# Side-chain changes in a minibinder against a Streptomyces MarR regulator

The target is a MarR family winged helix-turn-helix transcriptional regulator from Streptomyces.

Target sequence: MLKPAGITALQYTALTVLERHDGISAAQLARDSFVTAQSMADMVRALESRGLIRREPNPANRRERLILLAAPGRRLLAEYAEPARALEERMVADLTTEEVDALRHALVGAWQSLS

Starting binder: SKKEAIKTAKKRIAKFAIELNPEKKDAIEKFVNDDKNESLVSKVLSKAGKFWANGREEGLAIAAEELLEIVEELEQ

Predicted starting complex, target first:
């Protein structure tokens, strides 16, 4: 357990998606985060209530709101980057470089087949 | 082979989910070995691949935390 920080793995994942693709719809965020539209709606409310994301009107479609990463969300990702990396180092510490490369290749392939 | 690497990834992610909360060891093992959960487990595993494809080096760690969170919710 890295800490009882009050952010879930799914919430962290959604923030990383927004860091790469700022200004996307909740539907796009759900697809990129592998959650249902219903689960994403709940997550967006939770993240917004904590100030980690914000919503803006889509100028091209007034009925659509775009989701953006807010400054506190960027700071949270920066805060957790090293603890998460350190845990991953422990997870693969007993594997050779070749074994880690094989895991990486297989998992990237699995993700691409779902995209 | 890809199938062997995916089995190894599942075993590793389950191992570290157990390390994150050892009290859930039996629940985690039951969840990942139940064929009914194969689709959900595969989605968790593929998320680690997405992190690595995007240049992030925390994908396995986040997958292990997500697996534990799913198991904890099922036991509520």
């Amino acid at each position: 357990m890295l800490k009882p920080a009050g952010i879930t793995a799914l919430q962290y994942t959604a923030l990383t998606v927004l860091e790469r693709h700022d200004g996307i719809s909740a539907a796009q965020l759900a697809r990129d985060s592998f959650v249902t539209a219903q689960s994403m709606a709940d997550m967006v409310r939770a993240l917004e209530s904590r100030g980690l994301i914000r919503r803006e009107p889509n100028p091209a479609n007034r009925r659509e709101r775009l989701i953006l990463l807010a400054a506190p969300g960027r700071r949270l990702l920066a805060e957790y980057a090293e603890p998460a990396r350190a845990l991953e180092e422990r997870m693969v510490a007993d594997l050779t470089t070749e074994e880690v490369d094989a895991l990486r290749h297989a998992l990237v392939g699995a993700w691409q087949s779902l995209s | 082979s890809k199938k062997e690497a995916i089995k190894t990834a599942k075993k590793r992610i389950a191992k570290f989910a157990i390390e994150l909360n050892p009290e859930k060891k039996d629940a985690i093992e039951k969840f990942v070995n139940d064929d009914k959960n194969e689709s959900l487990v595969s989605k968790v595993l593929s998320k680690a691949g997405k992190f690595w494809a995007n240049g992030r080096e925390e994908g396995l760690a986040i997958a292990a935390e997500e697996l534990l969170e799913i198991v904890e919710e099922l036991e509520q």

Every structure and effect described here came from a prediction model, and binding was never measured.

## 1. K50→Q

K50, in the binder's third helix, lay against target W111. Changing it to glutamine was predicted to improve binding, and this design became the incumbent. Q50 kept the tryptophan contact and added a hydrogen bond to the backbone of target D32. The shorter, neutral side chain probably placed its polar tip better for that bond.

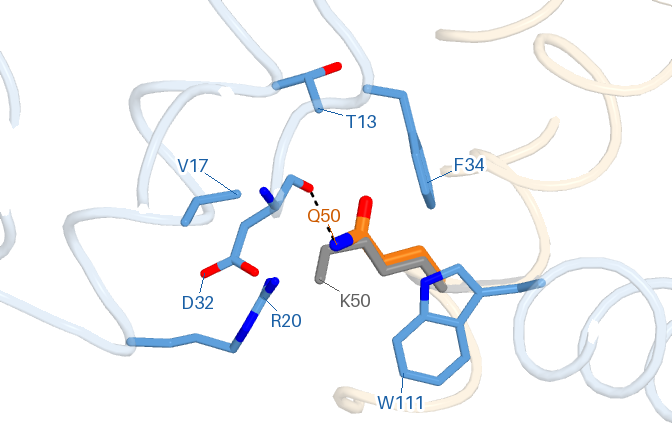
K50→Q near target R20, D32 and W111, with the old side chain gray, the new one orange and target residues blue. Only one of the repeated predictions is pictured each time, with dashes for its possible hydrogen bonds; only those that persist from model to model count as bonds in the text.

## 2. L45→V, A61→Q, I62→D

Binder L45, in helix 3, grazed target L107. In helix 4, A61 nestled against target A84, L87 and E88, while I62 met target L2, A9 and Y12. The design was predicted to impair binding severely. It could not be placed on the target with confidence, so its contacts were unknown. A larger polar group and a charge may have suited this mostly nonpolar patch poorly.

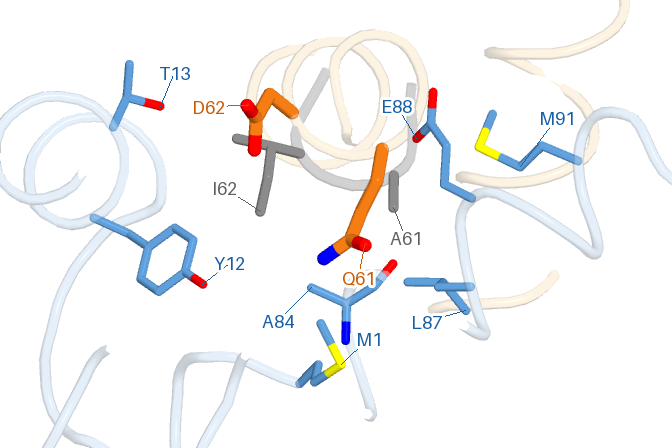
A61→Q and I62→D beside target Y12, A84, L87 and E88.

## 3. L20→M, G59→F, E66→Q

Binder L20, in helix 1, brushed target M1. G59 opened helix 4 with a backbone hydrogen bond to target E88, and E66 rested on target A9 and L10. A large loss of binding was predicted. M20 and Q66 made only faint contacts, while F59 kept the bond and reached target R104 and L107. Binder A53 and N54 lost contacts, perhaps because the ring shifted the neighboring turn.

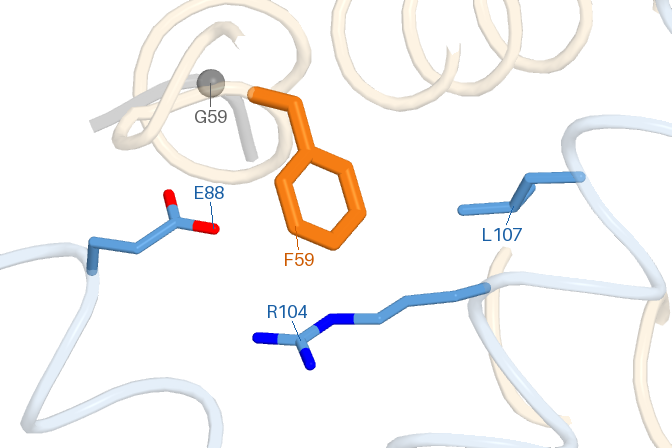
G59→F with target E88, R104 and L107.

## 4. Q50→N, N54→S, I62→T

Binder Q50 bonded to the target's D32 backbone, N54 ended helix 3 against target R20, and I62 covered target L2, A9 and Y12. Together the changes were predicted to impair binding, and the incumbent stayed. S54 still met R20, but N50 lost the backbone bond and T62 only skimmed the surface. The shorter side chains may simply have lacked reach.

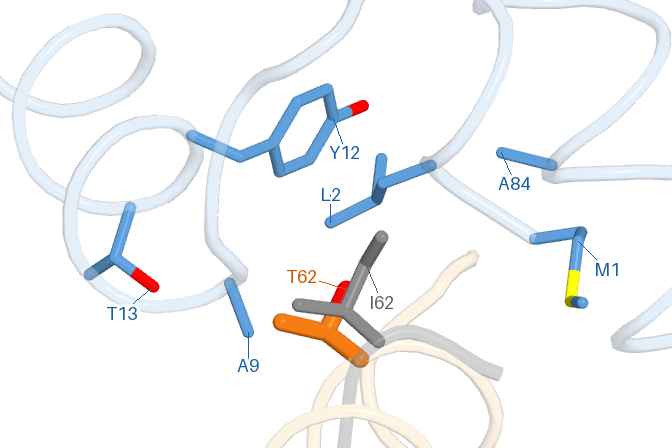
I62→T near target L2, A9, Y12 and T13.

## 5. I6→Y

I6, in the binder's first helix, made glancing contact with target A106. Tyrosine left predicted binding about the same and was not adopted. The ring only brushed target A106 and L107, suggesting a peripheral position with room for bulk but little reward for it.

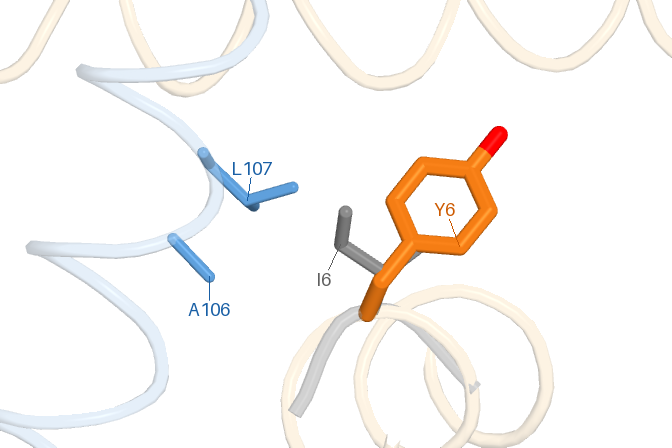
I6→Y beside target A106 and L107.

## 6. Q50→M, A53→I, E69→R

In binder helix 3, Q50 bonded to target D32 and A53 sat against target V108 and W111. E69, in helix 4, touched target T8 and hydrogen-bonded to the backbone of target A9. This combination was predicted to impair binding. M50 could not form the glutamine's bond, I53 lost W111, and R69 merely grazed target L10. Giving up two backbone bonds was a plausible cost.

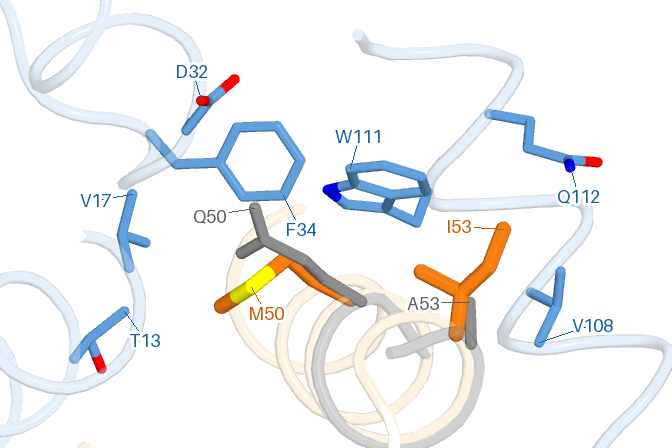
Q50→M and A53→I near target D32, V108 and W111.

## 7. R12→E, G49→I, Q50→H

R12, in binder helix 1, formed a salt bridge with target D94, bonded to the M91 backbone and leaned on L95. Binder G49 lay just off target L107, V108 and W111, and Q50 bonded to target D32. Predicted binding fell sharply. I49 engaged all three neighbors, but E12 traded the arginine's partners for target L103, and H50 met only target F34. The added hydrophobic contact apparently could not offset the lost polar anchors.

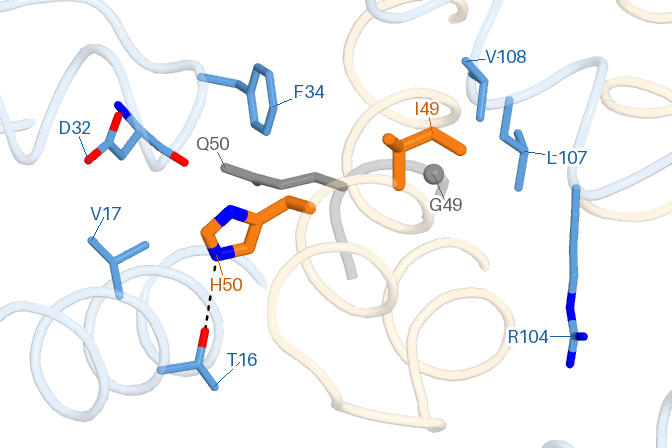
Q50→H and G49→I among target D32, F34, L107 and V108.

## 8. A5→S, S46→D, N54→Q

Binder A5, in helix 1, touched target A102 and L103. In helix 3, S46 faced target A110 and W111, and N54 met R20. The three changes were predicted to impair binding. S5 lost A102, Q54 stayed against R20, and D46 exchanged A110 for target L114. A carboxylate between tryptophan and leucine would be costly to strip of water, which may have contributed.

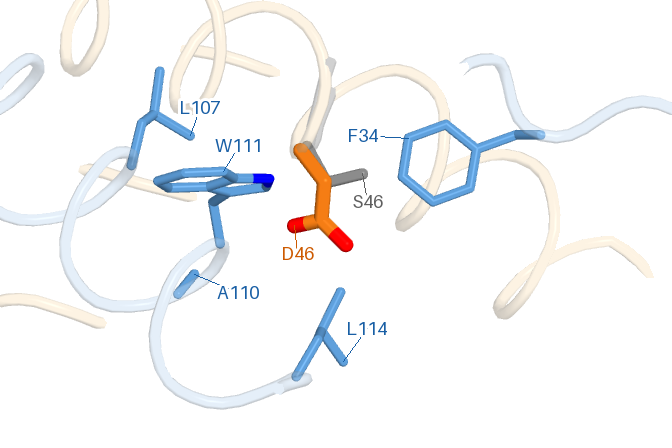
S46→D facing target A110, W111 and L114.

## 9. S46→M

Here binder S46, against target A110 and W111, was changed alone. Methionine was predicted to impair binding, leaving the incumbent in place. M46 kept both contacts and added target L114, so the contacts did not explain the result. The site may have been too tight for a long side chain, even a nonpolar one.

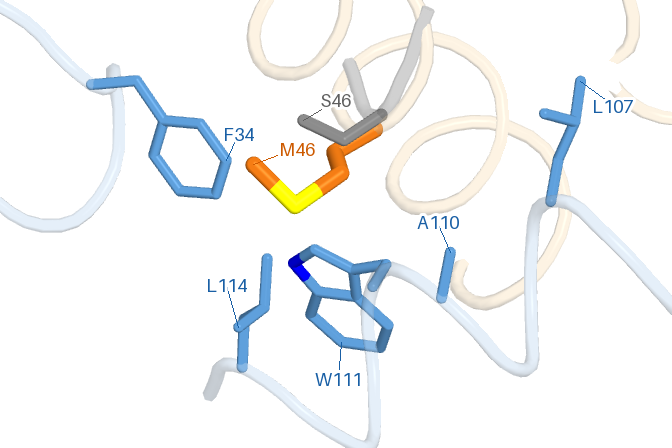
S46→M with target A110, W111 and L114.

## 10. A9→V, S46→K, I62→F

The binder's A9, in helix 1, touched target L107. Binder S46 faced target A110 and W111, and I62 met target L2, A9 and Y12. The design was predicted to impair binding greatly. V9 added target L103, K46 reached L114, and F62 spread toward M1 and A84. Meanwhile binder F51 and R56 both lost their hold on target Y12, suggesting that the extra bulk had disturbed the fit around it.

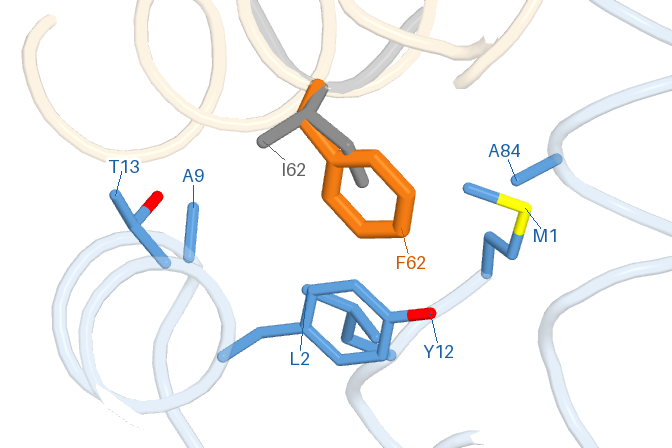
I62→F among target M1, L2, Y12 and A84.

## 11. F16→Y, G59→N, E72→Y

F16, in binder helix 1, rested on target L87, R90 and M91. In helix 4, G59 bonded through its backbone to target E88, and E72 paired with target K3. Weaker binding was predicted. Y16 lost R90, N59 bonded to target R104 instead of E88, and Y72 found no steady partner. Losing either the backbone bond or the salt bridge could have been responsible.

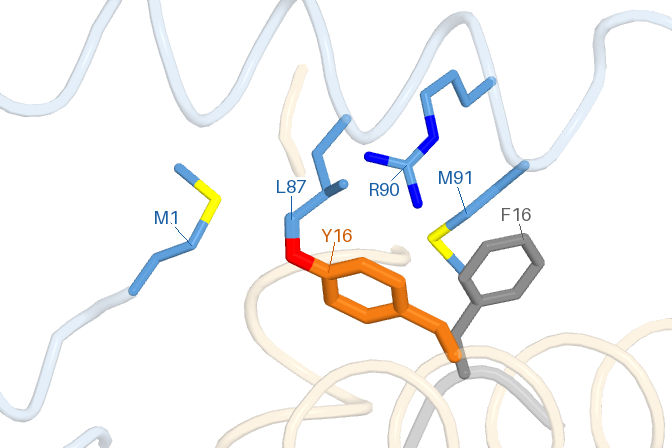
F16→Y near target L87, R90 and M91.

## 12. A61→I

Binder A61 fitted against target A84, L87 and E88, with a backbone hydrogen bond to the last. Isoleucine alone was predicted to impair binding severely. It touched the same residues, but the bond disappeared, as did the more distant one from binder Q50 to target D32. The branched side chain probably wedged helix 4 away from the target.

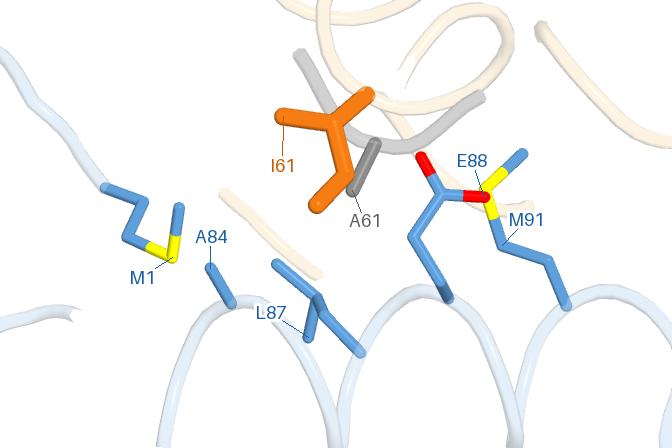
A61→I against target A84, L87 and E88.

## 13. E65→D

E65, in binder helix 4, lay along target M1 and L2 and hydrogen-bonded to their backbone. Aspartate made essentially no difference to predicted binding, so the incumbent stood. D65 preserved those interactions, perhaps because the end of the target chain could adjust to a shorter partner.

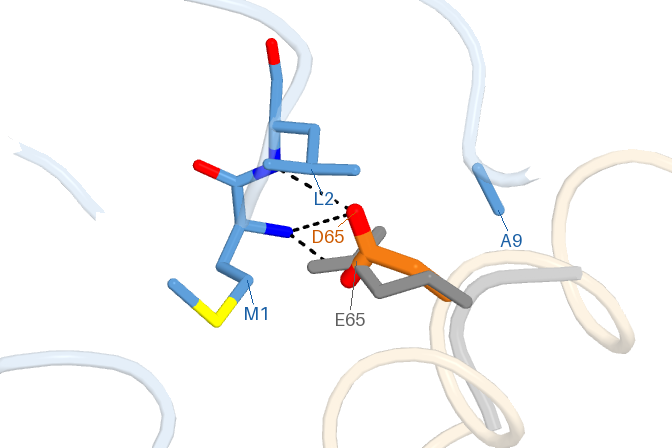
E65→D beside target M1 and L2.

## 14. N54→P

Binder N54 met target R20 at the end of helix 3. Proline here was predicted to impair binding markedly. The R20 contact survived, but farther along, binder E58, A61 and I62 loosened from target Y12, A84 and A9, respectively. With its constrained ring and no backbone NH, proline likely distorted the turn into helix 4.

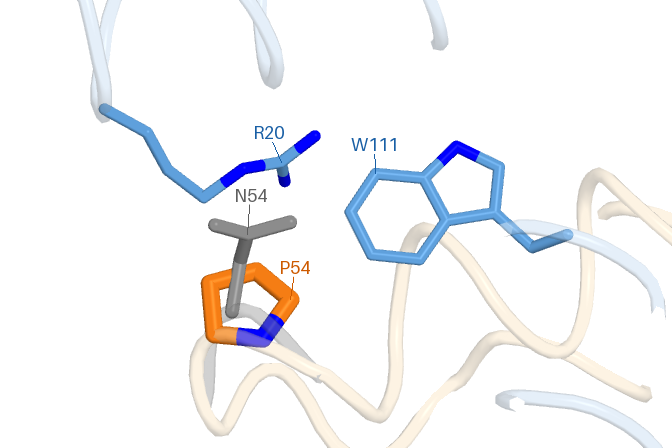
N54→P near target R20 and W111.

## 15. K47→V, W52→Y, E65→M

In binder helix 3, K47 touched target F34 and W52 lay against target R104. Binder E65 bonded to the backbone of target M1 and L2. This design was predicted to improve binding substantially and became the incumbent, with all three changes carried forward. V47 and M65 made only light contacts, whereas Y52 hydrogen-bonded to target E88 and rested against R104 and L107. The tyrosine's pairing of a ring with a hydroxyl offered an attractive explanation, but no change was tested separately.

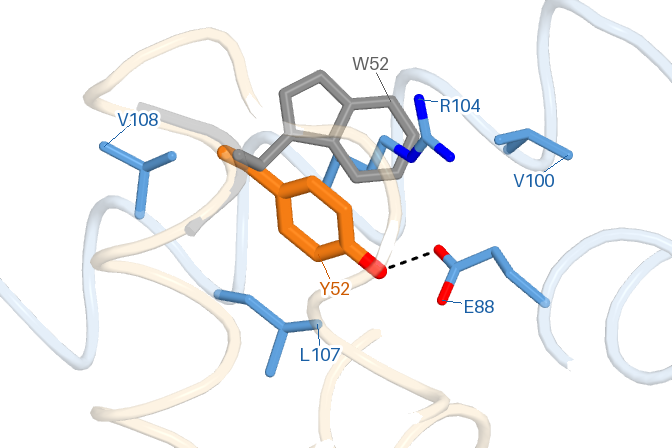
W52→Y among target E88, R104 and L107.

## 16. Y52→D, E66→N, E69→I

Binder Y52 bridged target E88, R104 and L107, while E66 touched target A9 and E69 bonded to that residue's backbone. The changes were predicted to impair binding heavily and were dropped. D52 gained a salt bridge with R104, but lost L107 and brought its negative charge close to E88. N66 bonded to the target's L10 backbone, and I69 lost the glutamate's bond. Repulsion and the missing ring may have outweighed the gains.

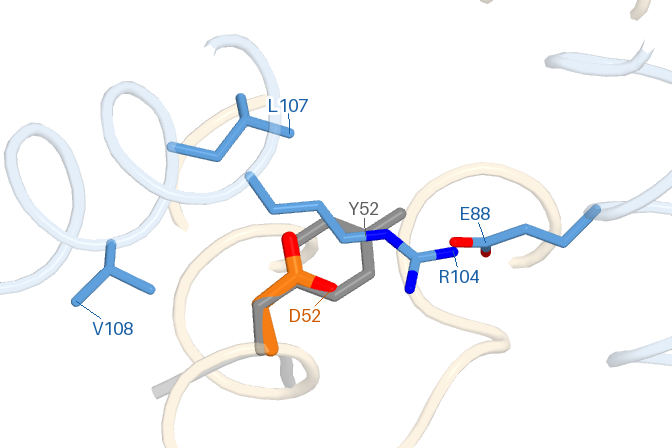
Y52→D between target E88 and R104.

## 17. S46→A

In the incumbent, binder S46 touched target F34 and W111 and hydrogen-bonded to the A110 backbone. Alanine was predicted to improve binding, making this the new incumbent. A46 gave up the bond but sat among target F34, W111 and L114. Given the earlier results with aspartate, methionine and lysine, the site seemed to prefer something both small and nonpolar. Alanine's helix preference may also have helped.

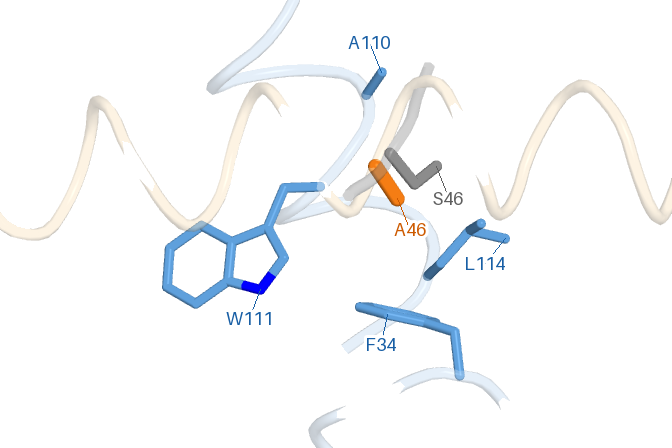
S46→A among target F34, W111 and L114.

## 18. K2→R, N54→Q, E58→R

Binder K2, in helix 1, skimmed target H105 and A106. N54 now hydrogen-bonded to target R20, and E58, in the following loop, bonded to target Y12 and touched A84. The design was predicted to impair binding greatly. R2 gained a bond to the target's G109 backbone and R58 kept the one to Y12. However, Q54 lost its bond to R20, and binder Q50 and R56 lost theirs to R20 and Y12. Disruption of this polar network was a likely cause.

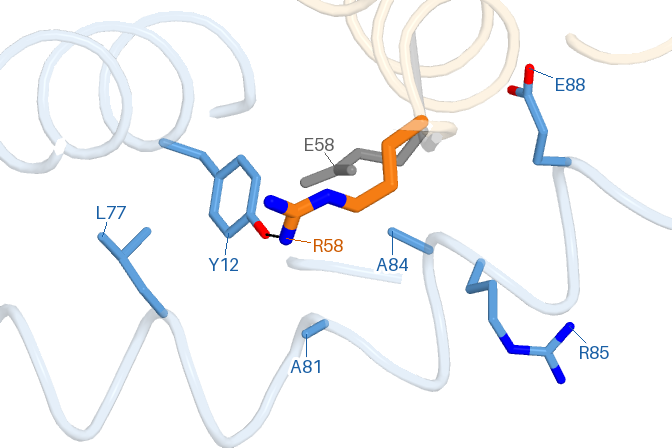
E58→R near target Y12, A84 and R85.

## What the target wants

Design 17 was the best overall, with a confidently modelled interface and much better predicted binding than the start. It carried S46→A, K47→V, K50→Q, W52→Y and E65→M.

Final binder: SKKEAIKTAKKRIAKFAIELNPEKKDAIEKFVNDDKNESLVSKVLAVAGQFYANGREEGLAIAAMELLEIVEELEQ

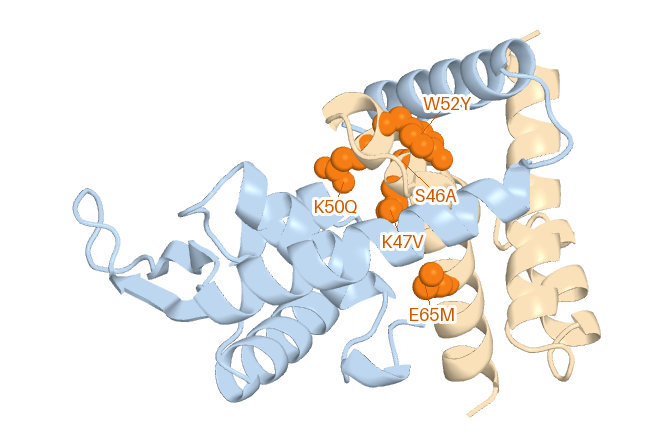
The final complex, with the target pale blue, the binder pale orange and side chains that differ from the start as orange spheres.

The predictions favored small side chains where the binder's helices came closest to the target: alanine at 46, against target F34, W111 and L114, and alanine at 61, against target A84, L87 and E88. They also favored glutamine at binder position 50, which reached target R20 and the D32 backbone. These preferences had the firmest support, because each position was changed alone.

Other preferences rested on grouped changes. On the binder, the predictions favored tyrosine at 52 between target E88 and R104, glycine at 59 with its backbone bond to E88, and isoleucine at 62 against target Y12. They also favored keeping binder R12 paired with target D94, and N54, R56, E58 and E69 as hydrogen-bonding partners. Binder F16 and F51 supplied aromatic contact throughout, while positions 6 and 65 appeared tolerant.

The predictions argued against bulk at binder positions 46 and 61, proline at 54, and probably a negative charge at 52. Extra contacts often failed to help when a design also gave up established hydrogen bonds.